# Reading an antibody interface, edit by edit

The target is phosphatidylethanolamine-binding protein.

Target sequence: MELTSTAFRHEARIPSKYTCDGTEVSPPLQIAGIPADTAALALIVEDPDAPRGTWDHWVVYDIPVTTSIPEGVESIGTTGVSTGGEQGYESPCPPSGSHRYVFTIYALDSTLGLGPGANKVALLAAMEGHVLASATLLGRYSR

Starting antibody Fv, numbered sequentially along each chain: VH: QVQLVQSGAEVKKPGSSVKVSCKASGGSFNLRSIHWVRQAPGQGLEWIGRIGIRFGIINYNQKFKGRATITADKSTSTAYMELSSLRSEDTAVYYCARPQYGGSRELAYWGQGTLVTVSS VL: QIQLTQSPSSLSASVGDRVTITCSASSSIRDVYWYQQKPGKAPKAWIYYTDYLVSGVPSRFSGSGSGTDYTLTISSLQPEDFATYYCQQAQNLPATFGGGTKVEIK

Predicted complex (target, then binder):
């Protein structure tokens, strides 16, 4: 399983378009090598370098199996809640220094049936025992 | 640059309703929440609720649930707050506010305020 | 809901004084936000994420704290700093504000 973006390479800078210094739309994502038994996908985007611990920027679950998530997607799957309280993509906005933004895609053997607004902790708990594969894409951003 | 322009001051009788508008310009209206905050004369700030514009998700302070109605019109970039069954203690300046960034919780931009006076 | 208690409710200080305002939360929170409000005006965002200054805020302002205890400090009070300062949390809805601290200059 592999996660990539046409907008930036693994470990490269995230273009400002996808950040608080630009239009703040979500980046395009491409997913390869999805296991045949996959029933749904889940996506978590997090900043482990945030001043007071990991900041969750995007939480989405019960995504129908797809190889592509378009730039600025309006709706896919069921939207959870970011650390900032937003349902949807919360753009990178590091207050200082260079931060890592870790995009993780999970292939799951079932839908989870969580309602809208679940946080990362609830999503991780619900995925326990259901993960068939996962992949990461790392981007960096500084202001 | 982001601006929030609110409707004008209103004088209301007890038991009536008021609907305050908040027109946004500049920035991405659909990617931001709009919050409503009030301030009674000589008092502090009180959060009423918010609407997430993109998905239409609304949260109310439970104190106002059943009396407050928050809505938005994406086509005019305007949010609304309606407060029903007005009482004298609802006399306050009503503000709309929004974060600078998607998901940010600081209220970076504030409207000029709308004075609502509830008197007999 | 989380209550925020600001102290003091008001203070008077001279130009050049160091001023400290406290904000205590009823339970642990990740961050506080600070607002400055002058009479007849809407509040202005002043400090976000506890200790980051909003663009254009003078460097004499600082924020600090964690858990339940947070502060706003003015290192050398200036005439333009007299205002009411509010802390806020929005981690747990309903969002709540402190009662405010009115800063007056002698």
């Amino acid at each position: 399983m592999e996660l990539t973006s046409t907008a930036f390479r693994h470990e490269a800078r995230i273009p400002s378009k996808y950040t608080c210094d630009g239009t703040e739309v979500s980046p395009p994502l491409q997913i390869a090598g999805i296991p045949a038994d996959t029933a749904a996908l889940a996506l978590i985007v997090e900043d482990p370098d945030a001043p007071r611990g990991t900041w969750d920027h995007w939480v989405v679950y019960d995504i129908p199996v797809t190889t592509s998530i378009p730039e600025g997607v309006e709706s896919i799957g069921t939207t959870g809640v970011s650390t900032g309280g937003e349902q949807g993509y919360e753009s990178p906005c590091p207050p200082s220094g260079s931060h890592r933004y870790v995009f993780t895609i999970y292939a799951l053997d079932s839908t989870l049936g969580l309602g809208p607004g679940a946080n990362k902790v609830a999503l991780l708990a619900a995925m326990e025992g259901h993960v068939l594969a996962s992949a990461t894409l790392l981007g960096r951003y500084s202001r | 640059q982001v601006q929030l322009v609110q409707s004008g001051a209103e004088v209301k009788k007890p038991g009536s309703s008021v609907k305050v508008s908040c027109k946004a310009s500049g920035g991405s209206f659909n990617l931001r929440s709009i919050h409503w905050v009030r301030q009674a004369p000589g008092q502090g700030l009180e959060w009423i609720g918010r609407i997430g514009i993109r998905f239409g998700i609304i949260n109310y302070n439970q104190k106002f649930k059943g009396r407050a109605t928050i809505t938005a019109d994406k086509s005019t970039s305007t949010a609304y707050m309606e407060l029903s069954s007005l009482r004298s203690e609802d006399t306050a300046v009503y503000y709309c506010a929004r974060p600078q960034y998607g998901g940010s919780r600081e209220l970076a931009y504030w409207g000029q305020g709308t004075l609502v006076t509830v008197s007999s | 809901q989380i209550q925020l208690t600001q102290s003091p409710s008001s203070l008077s200080a001279s130009v050049g004084d160091r001023v400290t305002i406290t904000c205590s939360a009823s339970s642990s929170i990740r961050d506080v936000y600070w607002y400055q409000q002058k009479p007849g005006k809407a509040p202005k965002a002043w400090i976000y994420y506890t200790d980051y200054l909003v663009s254009g805020v003078p460097s004499r302002f600082s924020g600090s704290g964690s858990g339940t205890d947070y502060t706003l400090t003015i290192s050398s009070l200036q005439p333009e700093d007299f205002a009411t300062y509010y802390c806020q949390q929005a981690q747990n809805l309903p969002a709540t504000f402190g009662g405010g601290t009115k800063v007056e200059i002698k």

Every structure and outcome here is computed, and none has been checked by experiment.

## Trial 1: VH F55Y

VH F55, in CDR-H2, rests against target Q87 and G88. What happens when F55Y adds a hydroxyl to its ring?

Result: Predicted affinity increases, and this variant becomes the template, the best design so far. The tyrosine contacts target E74 and G88 and hydrogen-bonds to the Y89 backbone, which may explain the gain. Elsewhere, VL R30 meets target R52, while VH R54 loses its bond to the target V73 backbone.

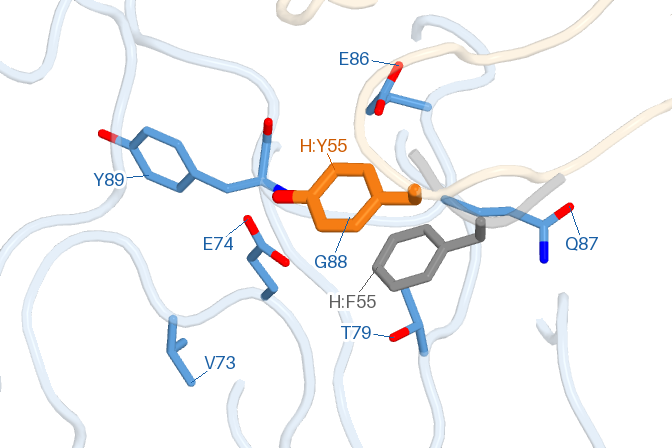
VH F55Y, with the old side chain gray, the new one orange, and target residues including E74, Q87, G88 and Y89 blue. The close-ups each come from a single predicted structure, whose polar contacts are dashed; a bond that most other predictions lack is treated as absent in the text.

## Trial 2: VL Y52V

In CDR-L2, VL Y52 lies against target P51 and P95. How does the compact, branched side chain of Y52V fare?

Result: Predicted affinity is far lower, and the template keeps tyrosine. No reliable bound arrangement emerges. Aromatic rings sit well against prolines, and valine is probably too short to span these.

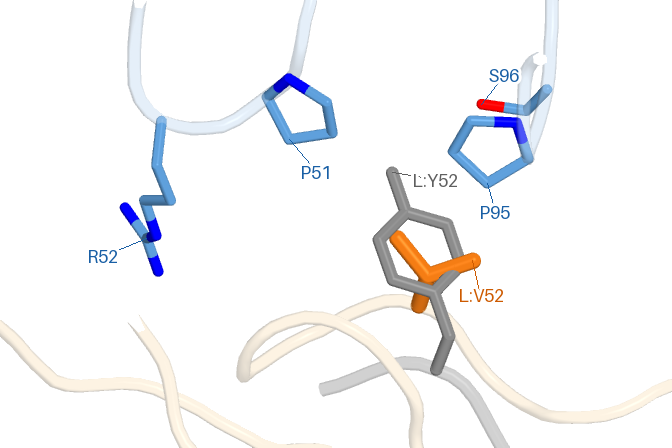
VL Y52V beside target P51, R52, P95 and S96.

## Trial 3: VL D31S

VL D31, in CDR-L1, presses against target R52 and forms a salt bridge with it. What follows when D31S puts a neutral hydroxyl there?

Result: Predicted affinity decreases sharply, so aspartate stays. The antibody's placement becomes uncertain, but losing the negative charge opposite the arginine is a plausible cause.

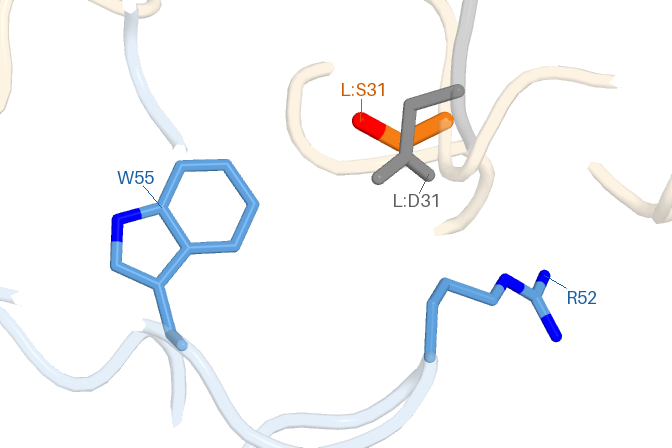
VL D31S with target R52 and W55.

## Trial 4: VH R105N

From CDR-H3, VH R105 lies over target G84 and hydrogen-bonds to its backbone. Does R105N, shorter but still polar, help or hurt?

Result: Predicted affinity is much lower, and the edit is dropped. The modelled complex is too uncertain to interpret, though asparagine presumably lacks the reach or charge that arginine supplies.

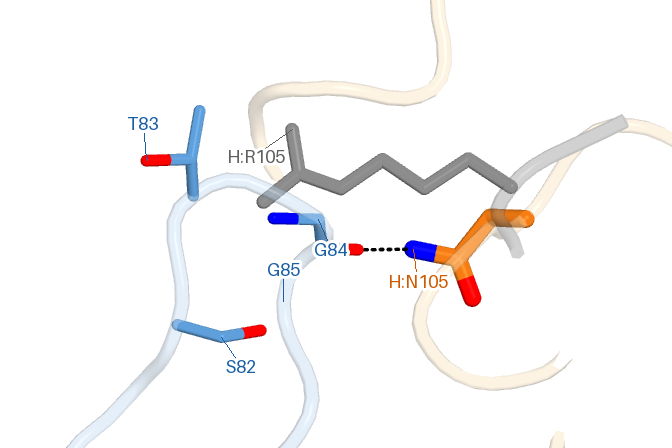
VH R105N near target S82, T83, G84 and G85.

## Trial 5: VL D31Q

VL D31 still pairs with target R52. What should we expect from D31Q, which offers a longer, neutral amide?

Result: A large decrease in predicted affinity leaves the template unchanged. There is no dependable structure to inspect. Glutamine, like serine, cannot form a salt bridge, which suggests that polarity alone is insufficient here.

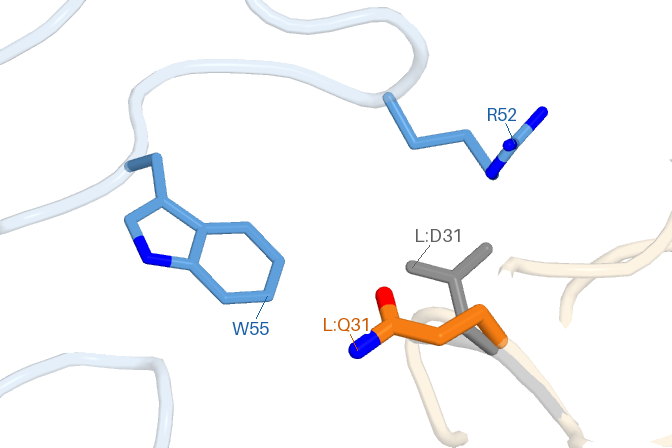
VL D31Q, overlaid on the earlier design's pose, with target R52 and W55.

## Trial 6: VL Q91L

VL Q91, in CDR-L3, makes no consistent contact with the target. What does Q91L do by making it nonpolar?

Result: Predicted affinity is higher, and the edit joins the template. Leucine settles against target W55 and G84, probably helping by burying nonpolar surface beside the tryptophan. VL Y52 also gains a hydrogen bond to target S96, while VH Y55 gives up its contact with target E74 and its bond to Y89.

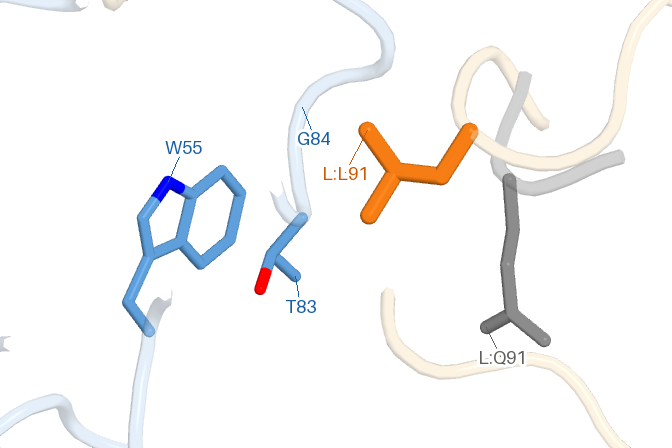
VL Q91L with target W55, T83 and G84.

## Trial 7: VL D31S

With VL L91 in place, VL D31 retains its salt bridge to target R52. How does D31S behave in this setting?

Result: Predicted affinity decreases, and aspartate remains. Serine only grazes target R52, and although VL T50 now contacts that arginine, VL Y52 loses its bond to target S96. The penalty is milder than in trial 3, perhaps because the leucine helps anchor the light chain.

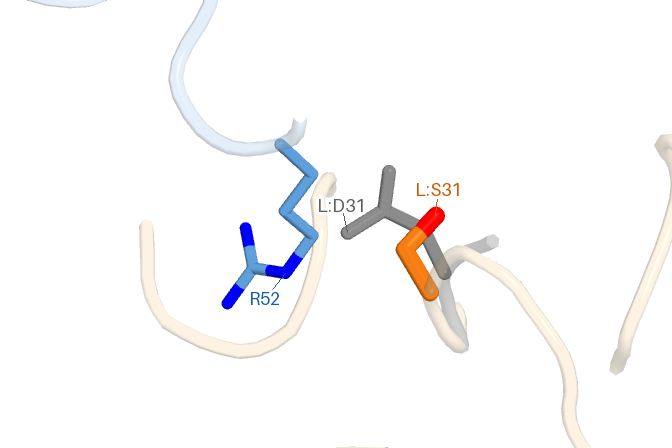
VL D31S beside target R52.

## Trial 8: VL Y48L

VL Y48 is a framework residue that just brushes target P95. Does it matter if Y48L trades its ring for an aliphatic side chain?

Result: Predicted affinity is far lower, so tyrosine is retained. The variant cannot be placed with confidence, and so light a contact does not explain the loss. The ring may support the neighbouring binding loops.

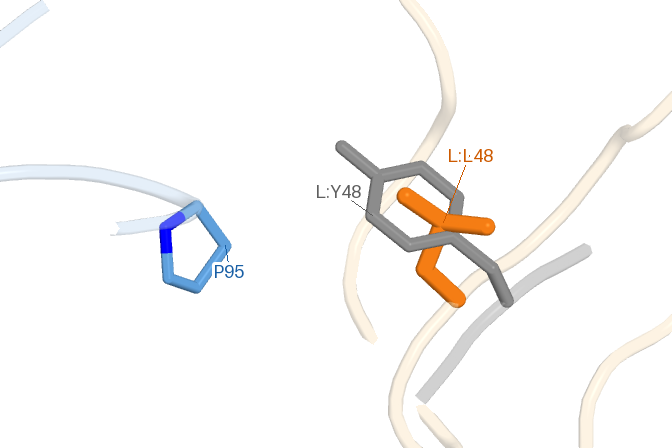
VL Y48L beside target P95.

## Trial 9: VL D31E

The salt bridge from VL D31 to target R52 uses a short acidic side chain. What if D31E keeps the charge and adds a methylene?

Result: Predicted affinity is lower, and the template stands. Glutamate only skims target R52 and W55, though VH R105 gains contact with target E86. Taken with serine and glutamine, this suggests that the bridge needs both negative charge and aspartate's length.

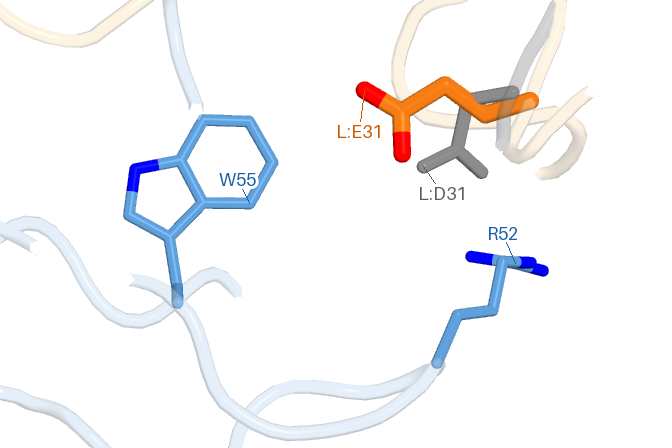
VL D31E with target R52 and W55.

## Trial 10: VH I57L

VH I57, in CDR-H2, leans on target Q87. What comes of I57L, which moves the side chain's branch point?

Result: Predicted affinity increases greatly, and the edit is carried forward. Leucine touches the same glutamine, so the contacts leave the gain unexplained. Its shape may simply fit with less strain.

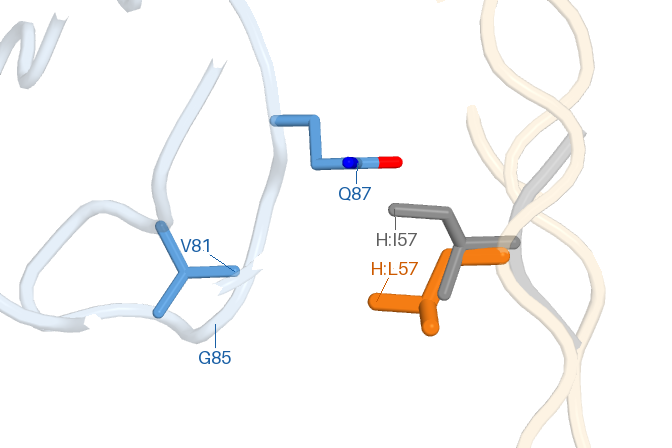
VH I57L, with the old binder overlaid on the new pose, near target V81, G85 and Q87.

## Trial 11: VL Y49F

VL Y49, in CDR-L2, contacts target W55 and P95, and its backbone hydrogen-bonds to target R52. What changes when Y49F removes the hydroxyl?

Result: Predicted affinity is about the same, and the template keeps tyrosine. Phenylalanine preserves these contacts, and the VH G103 backbone gains a hydrogen bond to target E90. The ring and backbone appear to do the work at this position.

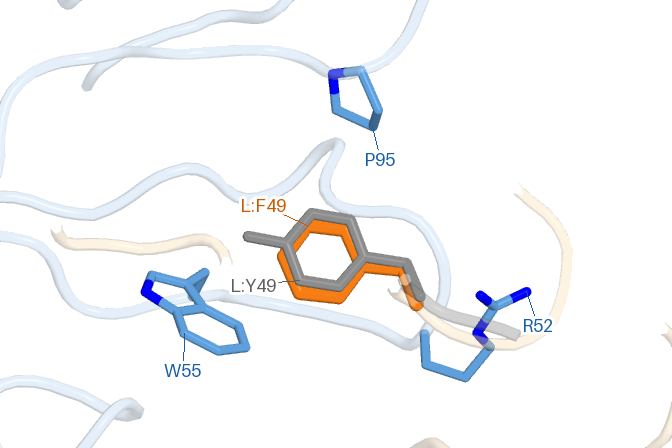
VL Y49F among target R52, W55 and P95.

## Trial 12: VL R30L

VL R30, in CDR-L1, lies along target R52 and W55 and hydrogen-bonds to the backbone of G53 and T54. How does the nonpolar edit R30L compare?

Result: Predicted affinity decreases steeply, so arginine stays. Leucine retains only the contact with target R52. VL Y48 also loses contact with target P95, and VL Y49 with target W55. Leucine's side chain cannot donate hydrogen bonds, which likely loosens the hold on this loop.

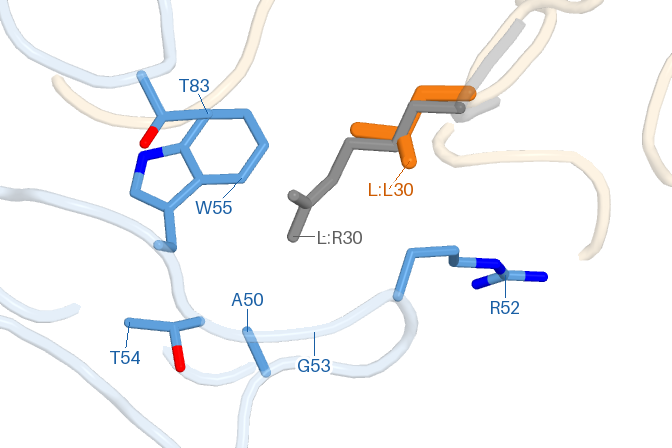
VL R30L with target R52, G53, T54 and W55.

## Trial 13: VL R30S

VL R30 keeps its contacts along target R52 to W55. What about R30S, whose side chain is small and able to hydrogen-bond?

Result: Predicted affinity is again much lower, and the edit is set aside. Serine scarcely reaches target R52, and the VH G102 backbone loses its bond to target E24. Both replacements point to a need for length together with hydrogen-bond donors.

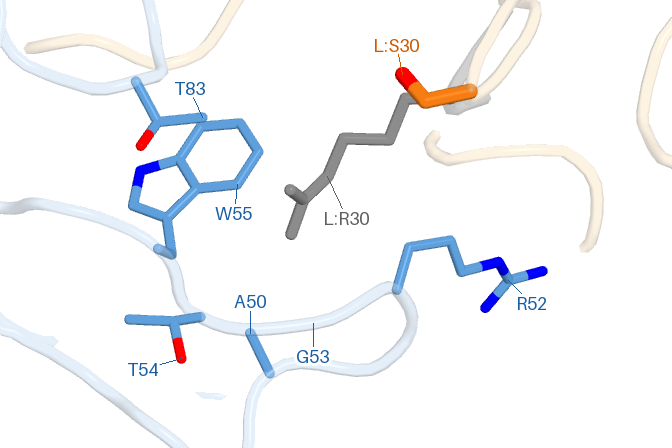
VL R30S near target R52, G53, T54 and W55.

## Trial 14: VH Y101N

VH Y101, in CDR-H3, sits against target C20 and C93 and hydrogen-bonds to R143. What is the effect of Y101N, which swaps the ring for a small amide?

Result: Predicted affinity is essentially unchanged, and tyrosine stays in the template. Asparagine contacts target E24 instead, while VH R105 settles against target E86. These new contacts may offset the lost ones.

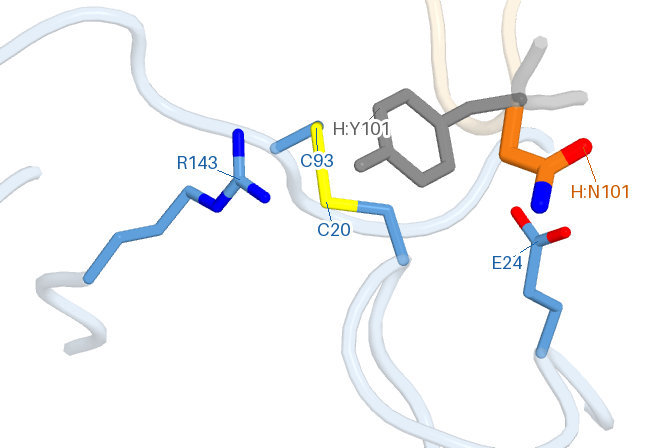
VH Y101N among target C20, E24, C93 and R143.

## Trial 15: VH S33K

In the current template, VH S33 of CDR-H1 hydrogen-bonds to target E86. What happens when S33K offers that acid a positive charge?

Result: Predicted affinity is far lower, so serine is kept. Lysine does form the salt bridge, but VH R50 loses its own to target E86, and VH R54 and Y55 lose their contacts with target E74. New contacts from VH R54 to the target E24 backbone and from VH Y101 to target R143 do not compensate. The lysine probably competes with VH R50 and displaces CDR-H2.

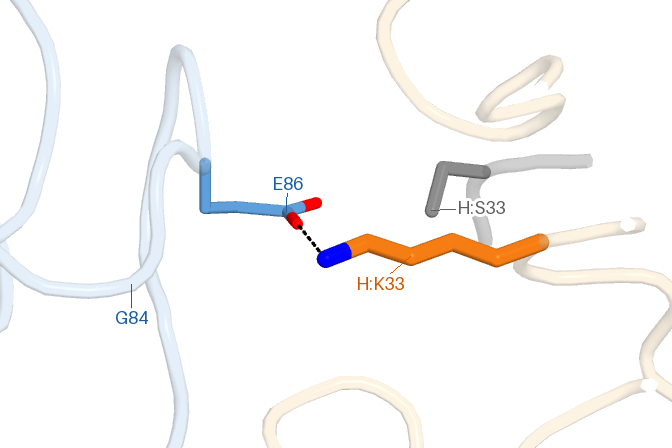
VH S33K with target G84 and E86.

## Trial 16: VL L91E

VL L91 rests on target W55 and G84. How does the carboxylate of L91E suit this spot?

Result: Predicted affinity decreases, and leucine remains. Glutamate finds no lasting partner, and VH R54 loses contact with target E74. Since glutamine also failed to engage, this patch seems to prefer a nonpolar side chain.

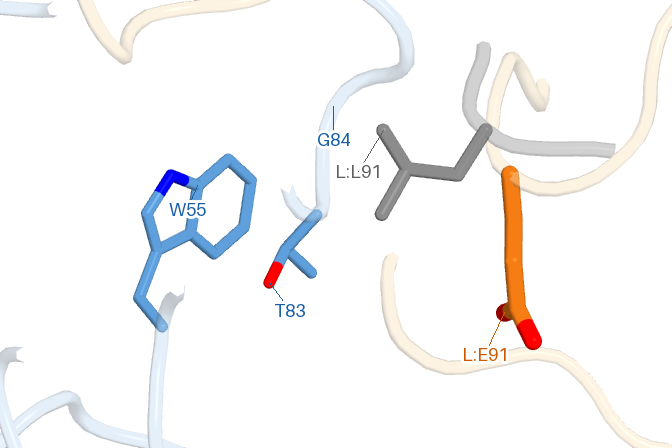
VL L91E near target W55, T83 and G84.

## What this target wants from a binder

The best design carries VH F55Y, VH I57L and VL Q91L, and its predicted affinity is far higher than that of the starting antibody.

Final sequence: VH: QVQLVQSGAEVKKPGSSVKVSCKASGGSFNLRSIHWVRQAPGQGLEWIGRIGIRYGLINYNQKFKGRATITADKSTSTAYMELSSLRSEDTAVYYCARPQYGGSRELAYWGQGTLVTVSS VL: QIQLTQSPSSLSASVGDRVTITCSASSSIRDVYWYQQKPGKAPKAWIYYTDYLVSGVPSRFSGSGSGTDYTLTISSLQPEDFATYYCQQALNLPATFGGGTKVEIK

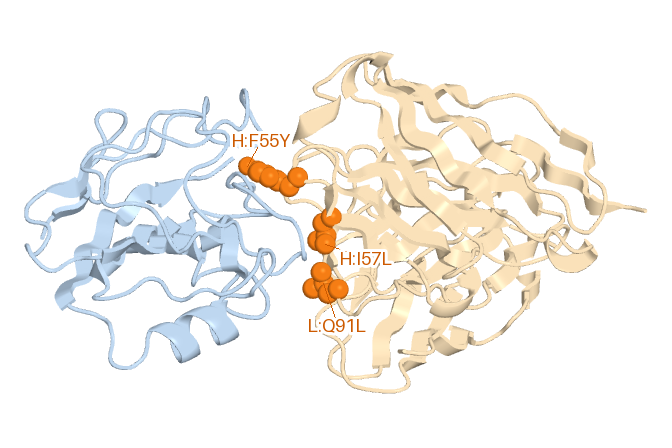
The whole final complex, with the target pale blue, the binder pale orange, and side chains that differ from the start as orange spheres.

The predictions favor a light chain that holds the target from P51 to W55. That calls for arginine at VL 30 to reach the target backbone, aspartate at VL 31 to pair with target R52, and leucine at VL 91 against target W55. Tyrosines at VL 48 and 52 cover target P95, and either tyrosine or phenylalanine serves at VL 49.

On the heavy chain, they favor tyrosine at VH 55 and leucine at VH 57 beside target Q87, and arginine at VH 105 against target G84 and E86. A small serine at VH 33 appears to leave room for VH R50 to pair with target E86, while VH 101 accepts tyrosine or asparagine.

The predictions argue against replacing the rings at VL 48 and 52 with smaller aliphatic groups, shortening VL R30 or VH R105, neutralizing or lengthening VL D31, making VL 91 polar, and crowding target E86 with a lysine at VH 33.